# Designing a minibinder for archaeal SRP19

The target is the archaeal signal recognition particle 19 kDa protein.

Target sequence: MRDKWVLWPIYFDIDASKKEGRKVGKELAVKNPTADEIFRAAKKLGLNPVKEEKAYPKRWWRKEGRVLVEKKGRKTDIIKRIAEIIKQNRGNI

Starting binder sequence: QDEDEKEELRDYLYSFKKLKKALKRNKGAKENEAVYVYAAGEEEEEGEGYPPVVSYATLKRTTKLLEKARGNLKAMEKIMEDLAEEYEAFKAQ

Co-folded model of the target and the binder:
């Protein structure tokens, strides 16, 4: 039993289908999301994130990494908040 | 049981199913023969990059290991991580 949520870059990927693993609507998704972006967003939200060099099972050949975050709320809400921050960061230079 | 862990397990089982199908498709291949993990025309492979190609030996070994590890999230993670590493080494040739 894990005490943290696992967040994969594919959750936020505009080029991935929901069947493949995207977990936000395309309006909240970005091209080529990275574990670093998830980590930074989670840190801003106070979730004490940890990066790991793991391969997402449905896209294992990309070896994209993942981020573990504290379970400070529902996973779906955390995913949306992280997506919003990533998208905001990309809109701001 | 954690619903998040059940979803992760389903993602690993999805990849296992694809590898099993590839093994059946390539029955009779030589150990060092390069084989596609996904069939031609599998439209579920949205997005970028080429479909992964591995040696038949890697496909056979990985599929057998995943069969033994079925239901063990941590074991399947390790096996998929090893597959991703072997793919990187294969691609670099």
């Amino acid at each position: 039993m894990r005490d943290k949520w696992v967040l994969w870059p594919i959750y936020f990927d505009i080029d991935a289908s929901k069947k493949e693993g995207r977990k936000v609507g395309k309006e909240l998704a970005v091209k080529n999301p990275t574990a670093d972006e998830i980590f930074r967003a989670a840190k801003k939200l106070g979730l004490n994130p940890v990066k790991e060099e793991k391969a997402y099972p449905k896209r294992w050949w990309r070896k994209e990494g993942r981020v573990l975050v504290e379970k400070k709320g529902r996973k779906t809400d955390i995913i949306k908040r992280i997506a919003e921050i990533i998208k905001q960061n990309r809109g701001n230079i | 049981q954690d619903e998040d862990e059940k979803e992760e397990l389903r993602d690993y089982l999805y990849s296992f199913k694809k590898l099993k199908k590839a093994l059946k498709r390539n029955k009779g291949a030589k150990e060092n023969e390069a084989v596609y993990v996904y069939a031609a025309g599998e439209e579920e492979e949205e997005g970028e990059g080429y479909p992964p190609v591995v040696s038949y030996a890697t496909l056979k070994r990985t599929t057998k290991l995943l069969e033994k590890a079925r239901g063990n999230l941590k074991a399947m993670e390790k096996i998929m991580e090893d597959l991703a590493e072997e793919y990187e080494a294969f691609k670099a040739q």

All structures and binding outcomes here are computed predictions, not measurements.

## Variant 1

Q: Binder A34, in a strand, and E45, in a loop, make no lasting target contact. How would binding shift with A34P/E45L?

A: It would probably strengthen, and this becomes the baseline. L45 rests against target E20 and W61, its backbone hydrogen-bonding to E20, while P34 stays unengaged. Removing a negative charge near E20 may help, though neither mutation is tested alone.

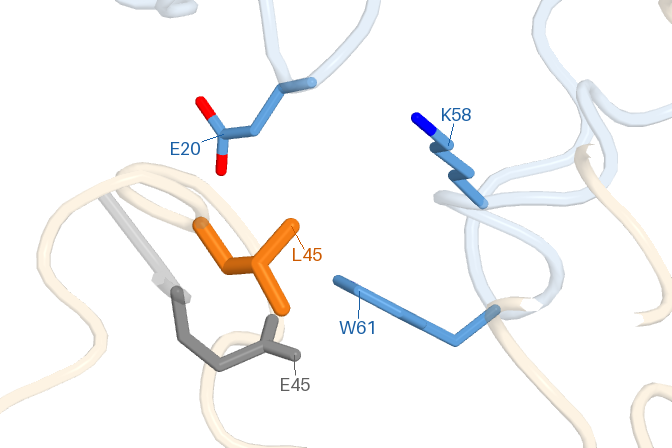
E45L near target E20, K58 and W61, with the old side chain gray, the new orange and target residues blue. Only one of the repeated predictions is pictured each time, with dashes for its possible hydrogen bonds; the discussion ignores those that don't recur across predictions.

## Variant 2

Q: Binder Y14, in helix 1, touches target K58, and loop residue E48 hydrogen-bonds through its backbone to target W61. Is Y14D/E48W a keep, a cut, or indifferent?

A: Indifferent; predicted binding is about level, so the baseline stands. D14 and W48 touch the same partners, suggesting some tolerance at these positions.

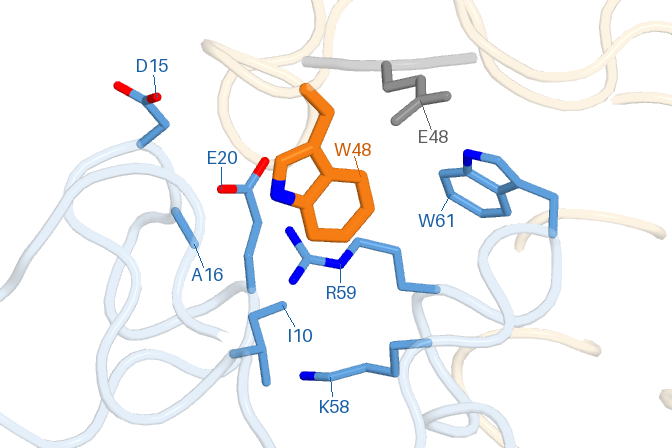
E48W near target E20, R59 and W61, with the old binder overlaid on the new pose.

## Variant 3

Q: Binder D2 grazes target M1 and R2; E7 bonds to target Y11, K23 and K75; Y14 touches target K58; and S15 hydrogen-bonds to target P57's backbone. Does D2Y/E7W/Y14W/S15F reduce binding?

A: Yes, predicted binding drops sharply. Y2, W14 and F15 touch target M1, K58 and W60 respectively, but W7 finds no stable partner. Aromatic packing probably cannot repay the lost salt bridges and hydrogen bonds.

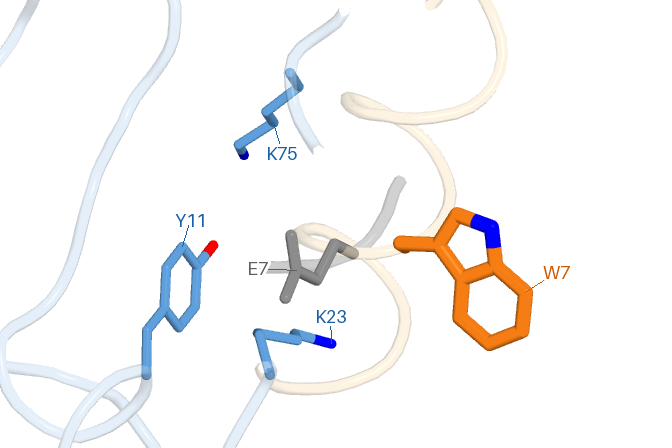
E7W with target Y11, K23 and K75.

## Variant 4

Q: Binder Q1 has no regular partner, Y12 and S15 contact target P57, and Y38 touches target W61. Is Q1N/Y12F/S15N/Y38W affinity-enhancing, affinity-reducing or affinity-neutral?

A: Affinity-reducing, by prediction. Those contacts survive and W38 adds target W60, but binder L45 loses its hydrogen bond to target E20. That loss may matter; no single mutation can be blamed.

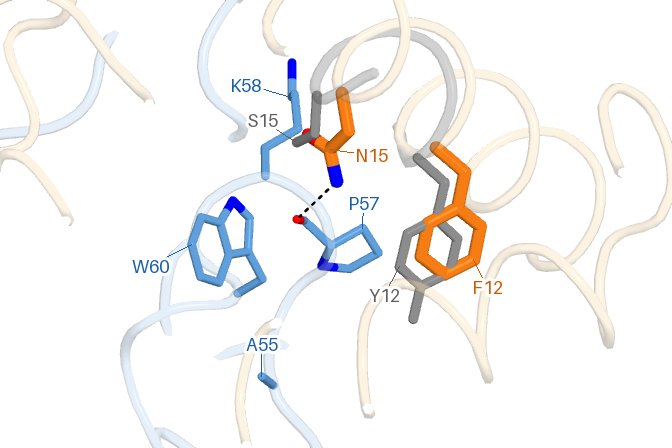
Y12F/S15N with target P57, K58 and W60.

## Variant 5

Q: Binder E8 forms a salt bridge with target R66, and L45 contacts target E20 and W61. What happens to affinity with E8Y/L45K?

A: Predicted affinity falls steeply. Y8 trades the bridge for packing against target V6, K45 disengages, and binder D4 loses its hold on V6. Both the lost leucine packing and crowding by tyrosine could contribute.

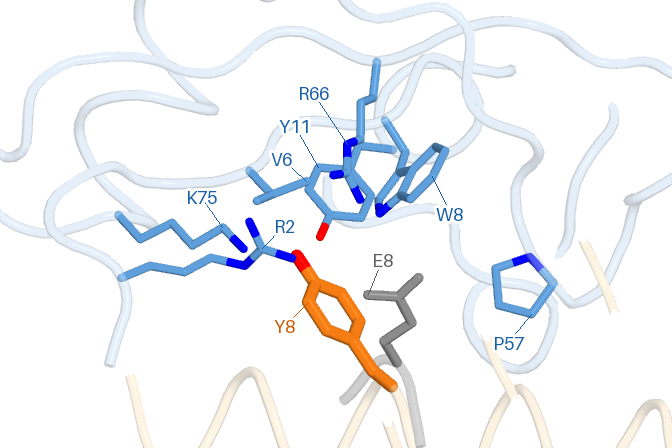
E8Y with target V6, P57 and R66.

## Variant 6

Q: Binder Y87, in helix 3, lies against target W60 and W61. How would binding shift with Y87L?

A: It would likely weaken greatly. L87 holds neither tryptophan, and several polar contacts elsewhere disappear. Leucine probably lacks the reach and flat ring that suit this aromatic patch.

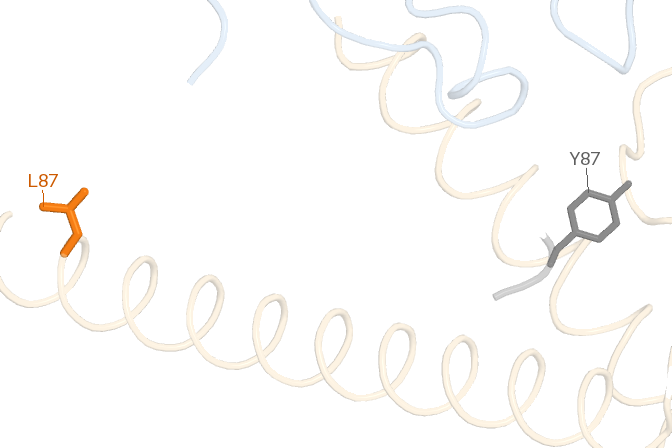
Y87L, with the old binder overlaid on the new pose.

## Variant 7

Q: Binder D4 hydrogen-bonds to target V6's backbone and pairs with target K75. S15 bonds to target P57, G41 has no stable partner, and A84 touches target W60. Is D4N/S15P/G41E/A84G a keep, a cut, or indifferent?

A: Cut; predicted binding is much worse, and no reliable bound arrangement emerges. Neutralising D4 or putting proline into helix 1 could be responsible.

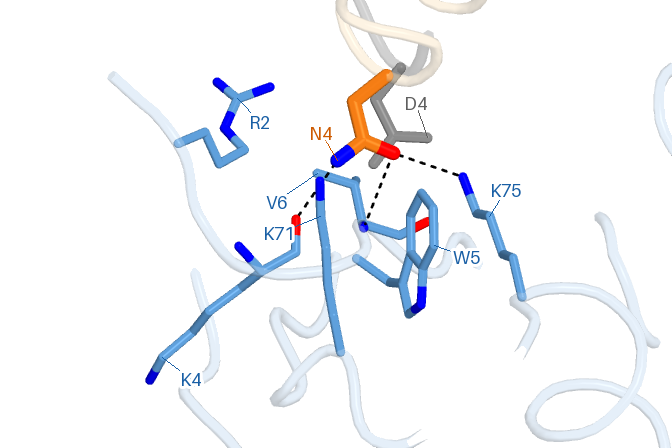
D4N with target W5, V6 and K75.

## Variant 8

Q: Binder D4 holds target V6 and K75, E5 grazes target R2, and G49 and E88 brush target W61. Does D4P/E5Q/G49A/E88D reduce binding?

A: Yes, predicted binding falls greatly. The binder cannot be placed with confidence, so contacts offer no explanation. Proline, lacking aspartate's charge and side-chain hydrogen bonding, is one suspect.

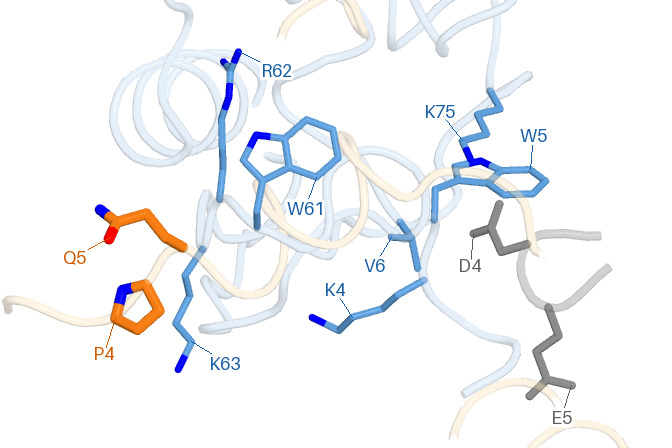
D4P/E5Q overlaid on the earlier pose, with target W5, V6 and K75.

## Variant 9

Q: Binder S15, in helix 1, hydrogen-bonds to target P57's backbone. Is S15N alone affinity-enhancing, affinity-reducing or affinity-neutral?

A: It is predicted to be affinity-enhancing and joins the baseline. N15 keeps the bond, and binder D2 gains a salt bridge with target K71. The local contacts do not explain the gain, though the helix may settle differently. Variant 4's decline thus probably involves its other mutations.

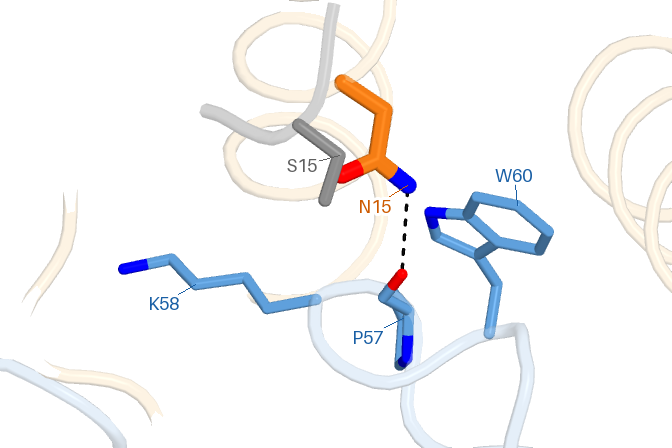
S15N with target P57, K58 and W60.

## Variant 10

Q: Binder E5 and E81 form salt bridges with target R2 and K54 respectively, E44 grazes target E20, and L45 contacts target E20 and W61. What happens to affinity with E5N/E44K/L45Y/E81L?

A: Computed affinity falls sharply. Y45 adds hydrogen bonds to target R59 and R62, but both salt bridges vanish, as does binder D11's with target K58. The lost charge pairing may outweigh the new contacts.

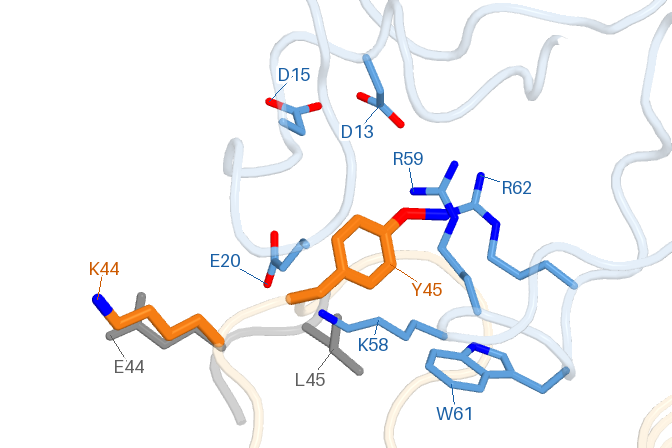
E44K/L45Y with target E20, R59, W61 and R62.

## Variant 11

Q: In binder helix 3, L83 leans on target W60 and E88 on target K63. How would binding shift with L83S/E88G?

A: It would likely weaken substantially. S83 scarcely reaches W60, G88 disengages, and binder V37 and Y38 also lose W60 contacts. Small, polar serine probably erodes the tryptophan's hydrophobic surroundings, while glycine may loosen the helix.

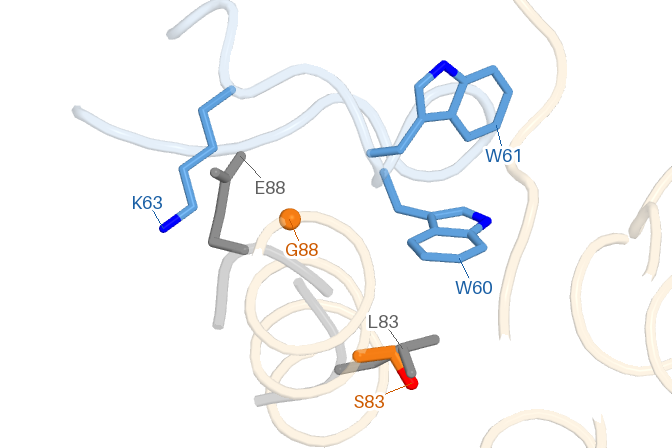
L83S/E88G with target W60, W61 and K63.

## Variant 12

Q: Binder D4 holds target V6 and K75, while E5, N15 and E88 contact target R2, P57 and K63 respectively. Is D4E/E5D/N15W/E88Q a keep, a cut, or indifferent?

A: Cut; modelled binding is far worse, with no dependable placement of the binder. Positions 4 and 5 keep their charge, so side-chain length may matter, but bulky W15 is another candidate.

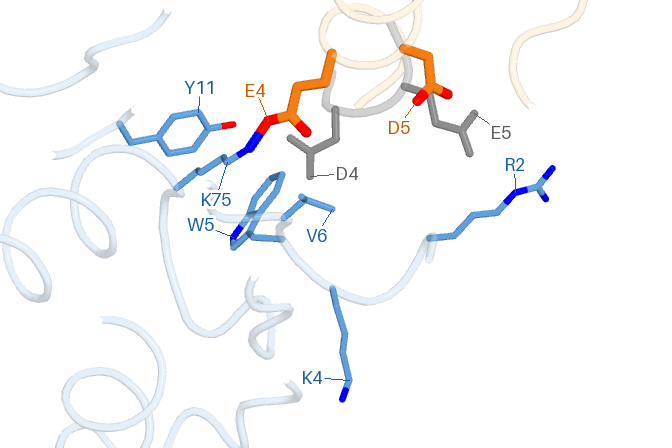
D4E/E5D with target R2, V6 and K75.

## Variant 13

Q: Binder D4 holds target V6 and K75, E77 pairs with target K54, and Y50 and L83 touch target W61 and W60 respectively. Does D4S/Y50N/E77Q/L83I reduce binding?

A: Yes, a large drop is predicted. S4 retains only a hydrogen bond to K75, N50 and Q77 make marginal contact, and I83 still meets W60. Losing two salt bridges and an aromatic contact plausibly explains it.

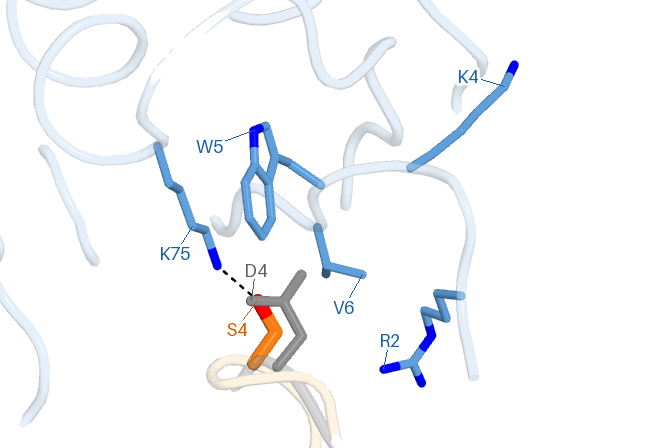
D4S with target W5, V6 and K75.

## Variant 14

Q: Binder D4, early in helix 1, bonds to target V6's backbone and to target K75. Is D4V alone affinity-enhancing, affinity-reducing or affinity-neutral?

A: Strongly affinity-reducing in the prediction, which yields no trustworthy complex. Valine's side chain can form neither bond. This suggests that D4 is an anchor whose loss also hurts variants 7, 8, 12 and 13.

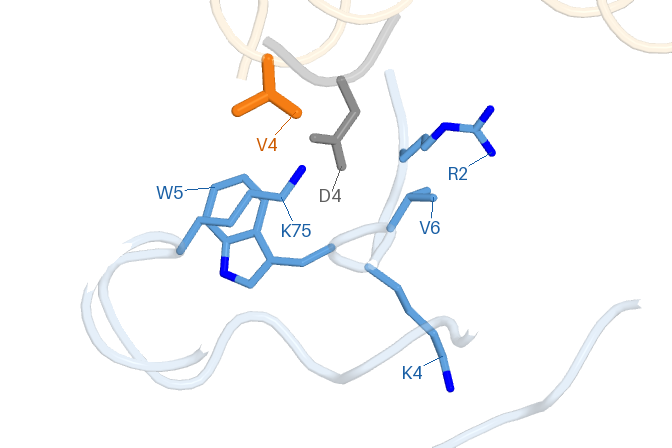
D4V with target W5, V6 and K75.

## Variant 15

Q: Binder E8 pairs with target R66, V37 and A84 touch target W60, and loop residue A40 has no lasting contact. What happens to affinity with E8M/V37I/A40P/A84G?

A: Predicted affinity rises, and this becomes the baseline. M8 lies against target P57, I37 keeps W60, G84 only grazes it, and P40 stays unengaged. Added hydrophobic packing may outweigh the salt bridges lost by binder E8 and D11, but the mutations' effects cannot be separated.

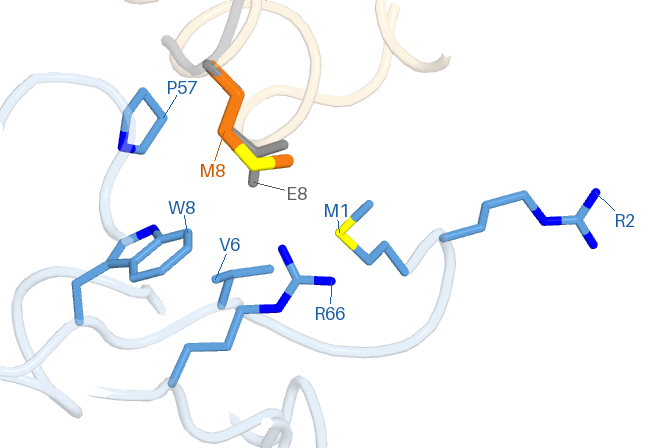
E8M with target V6, P57 and R66.

## Variant 16

Q: Binder N15 hydrogen-bonds to target P57's backbone, and E85, in helix 3, has no regular partner. How would binding shift with N15W/E85W?

A: It would likely weaken greatly. W15 keeps the bond and adds target K58, W60 and W61, while W85 meets target K63. However, binder D2, Y14 and Y38 each lose a contact, suggesting that the added bulk disturbs the fit.

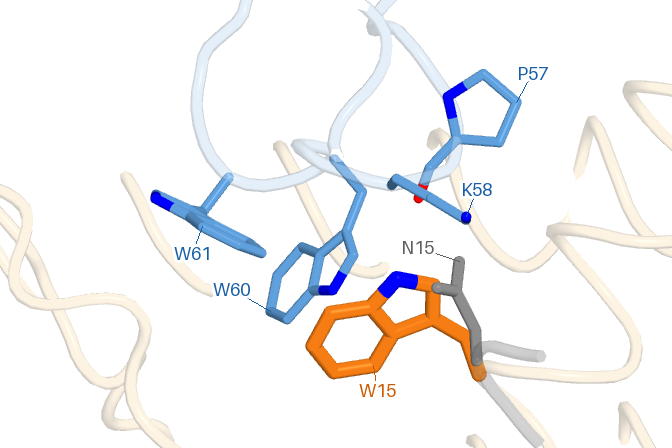
N15W with target P57, K58, W60 and W61.

## What this target wants

The best design carries E8M/S15N/A34P/V37I/A40P/E45L/A84G and is predicted to bind far better than the starting binder, with a confidently modelled interface.

Final sequence: QDEDEKEMLRDYLYNFKKLKKALKRNKGAKENEPVYIYAPGEEELEGEGYPPVVSYATLKRTTKLLEKARGNLKAMEKIMEDLGEEYEAFKAQ

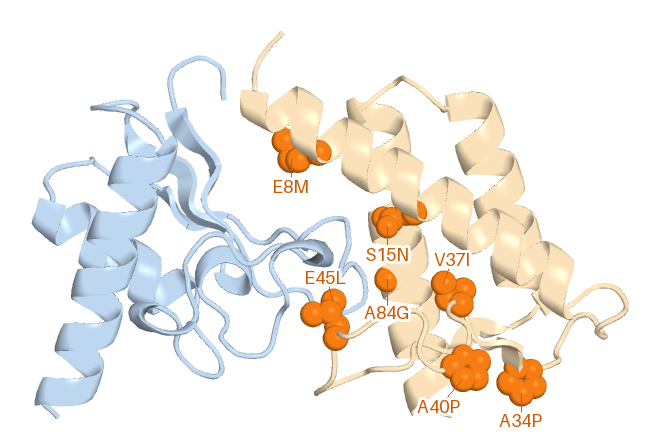
The final complex, with the target pale blue, the binder pale orange and mutated side chains as orange spheres.

The predictions favor acidic binder residues facing the target's lysines. The clearest case is D4, which engages target K75 and V6. Binder E7 against target K23, and E77 and E81 against target K54, also appear useful, though they change only alongside other mutations.

Around target W60 and W61, the predictions favor aromatic and hydrophobic binder residues, especially Y87, supported by I37, Y38, L45, Y50, P52, M80 and L83. Beside target P57, they favor a modest polar side chain at binder position 15, with asparagine ahead of serine, and accept methionine at position 8.

They argue against replacing binder D4 or shrinking Y87 to leucine. Less directly, they discourage aromatics at position 15, charge at 45 and serine at 83. Extra contacts do not guarantee better predicted binding when existing ones are lost.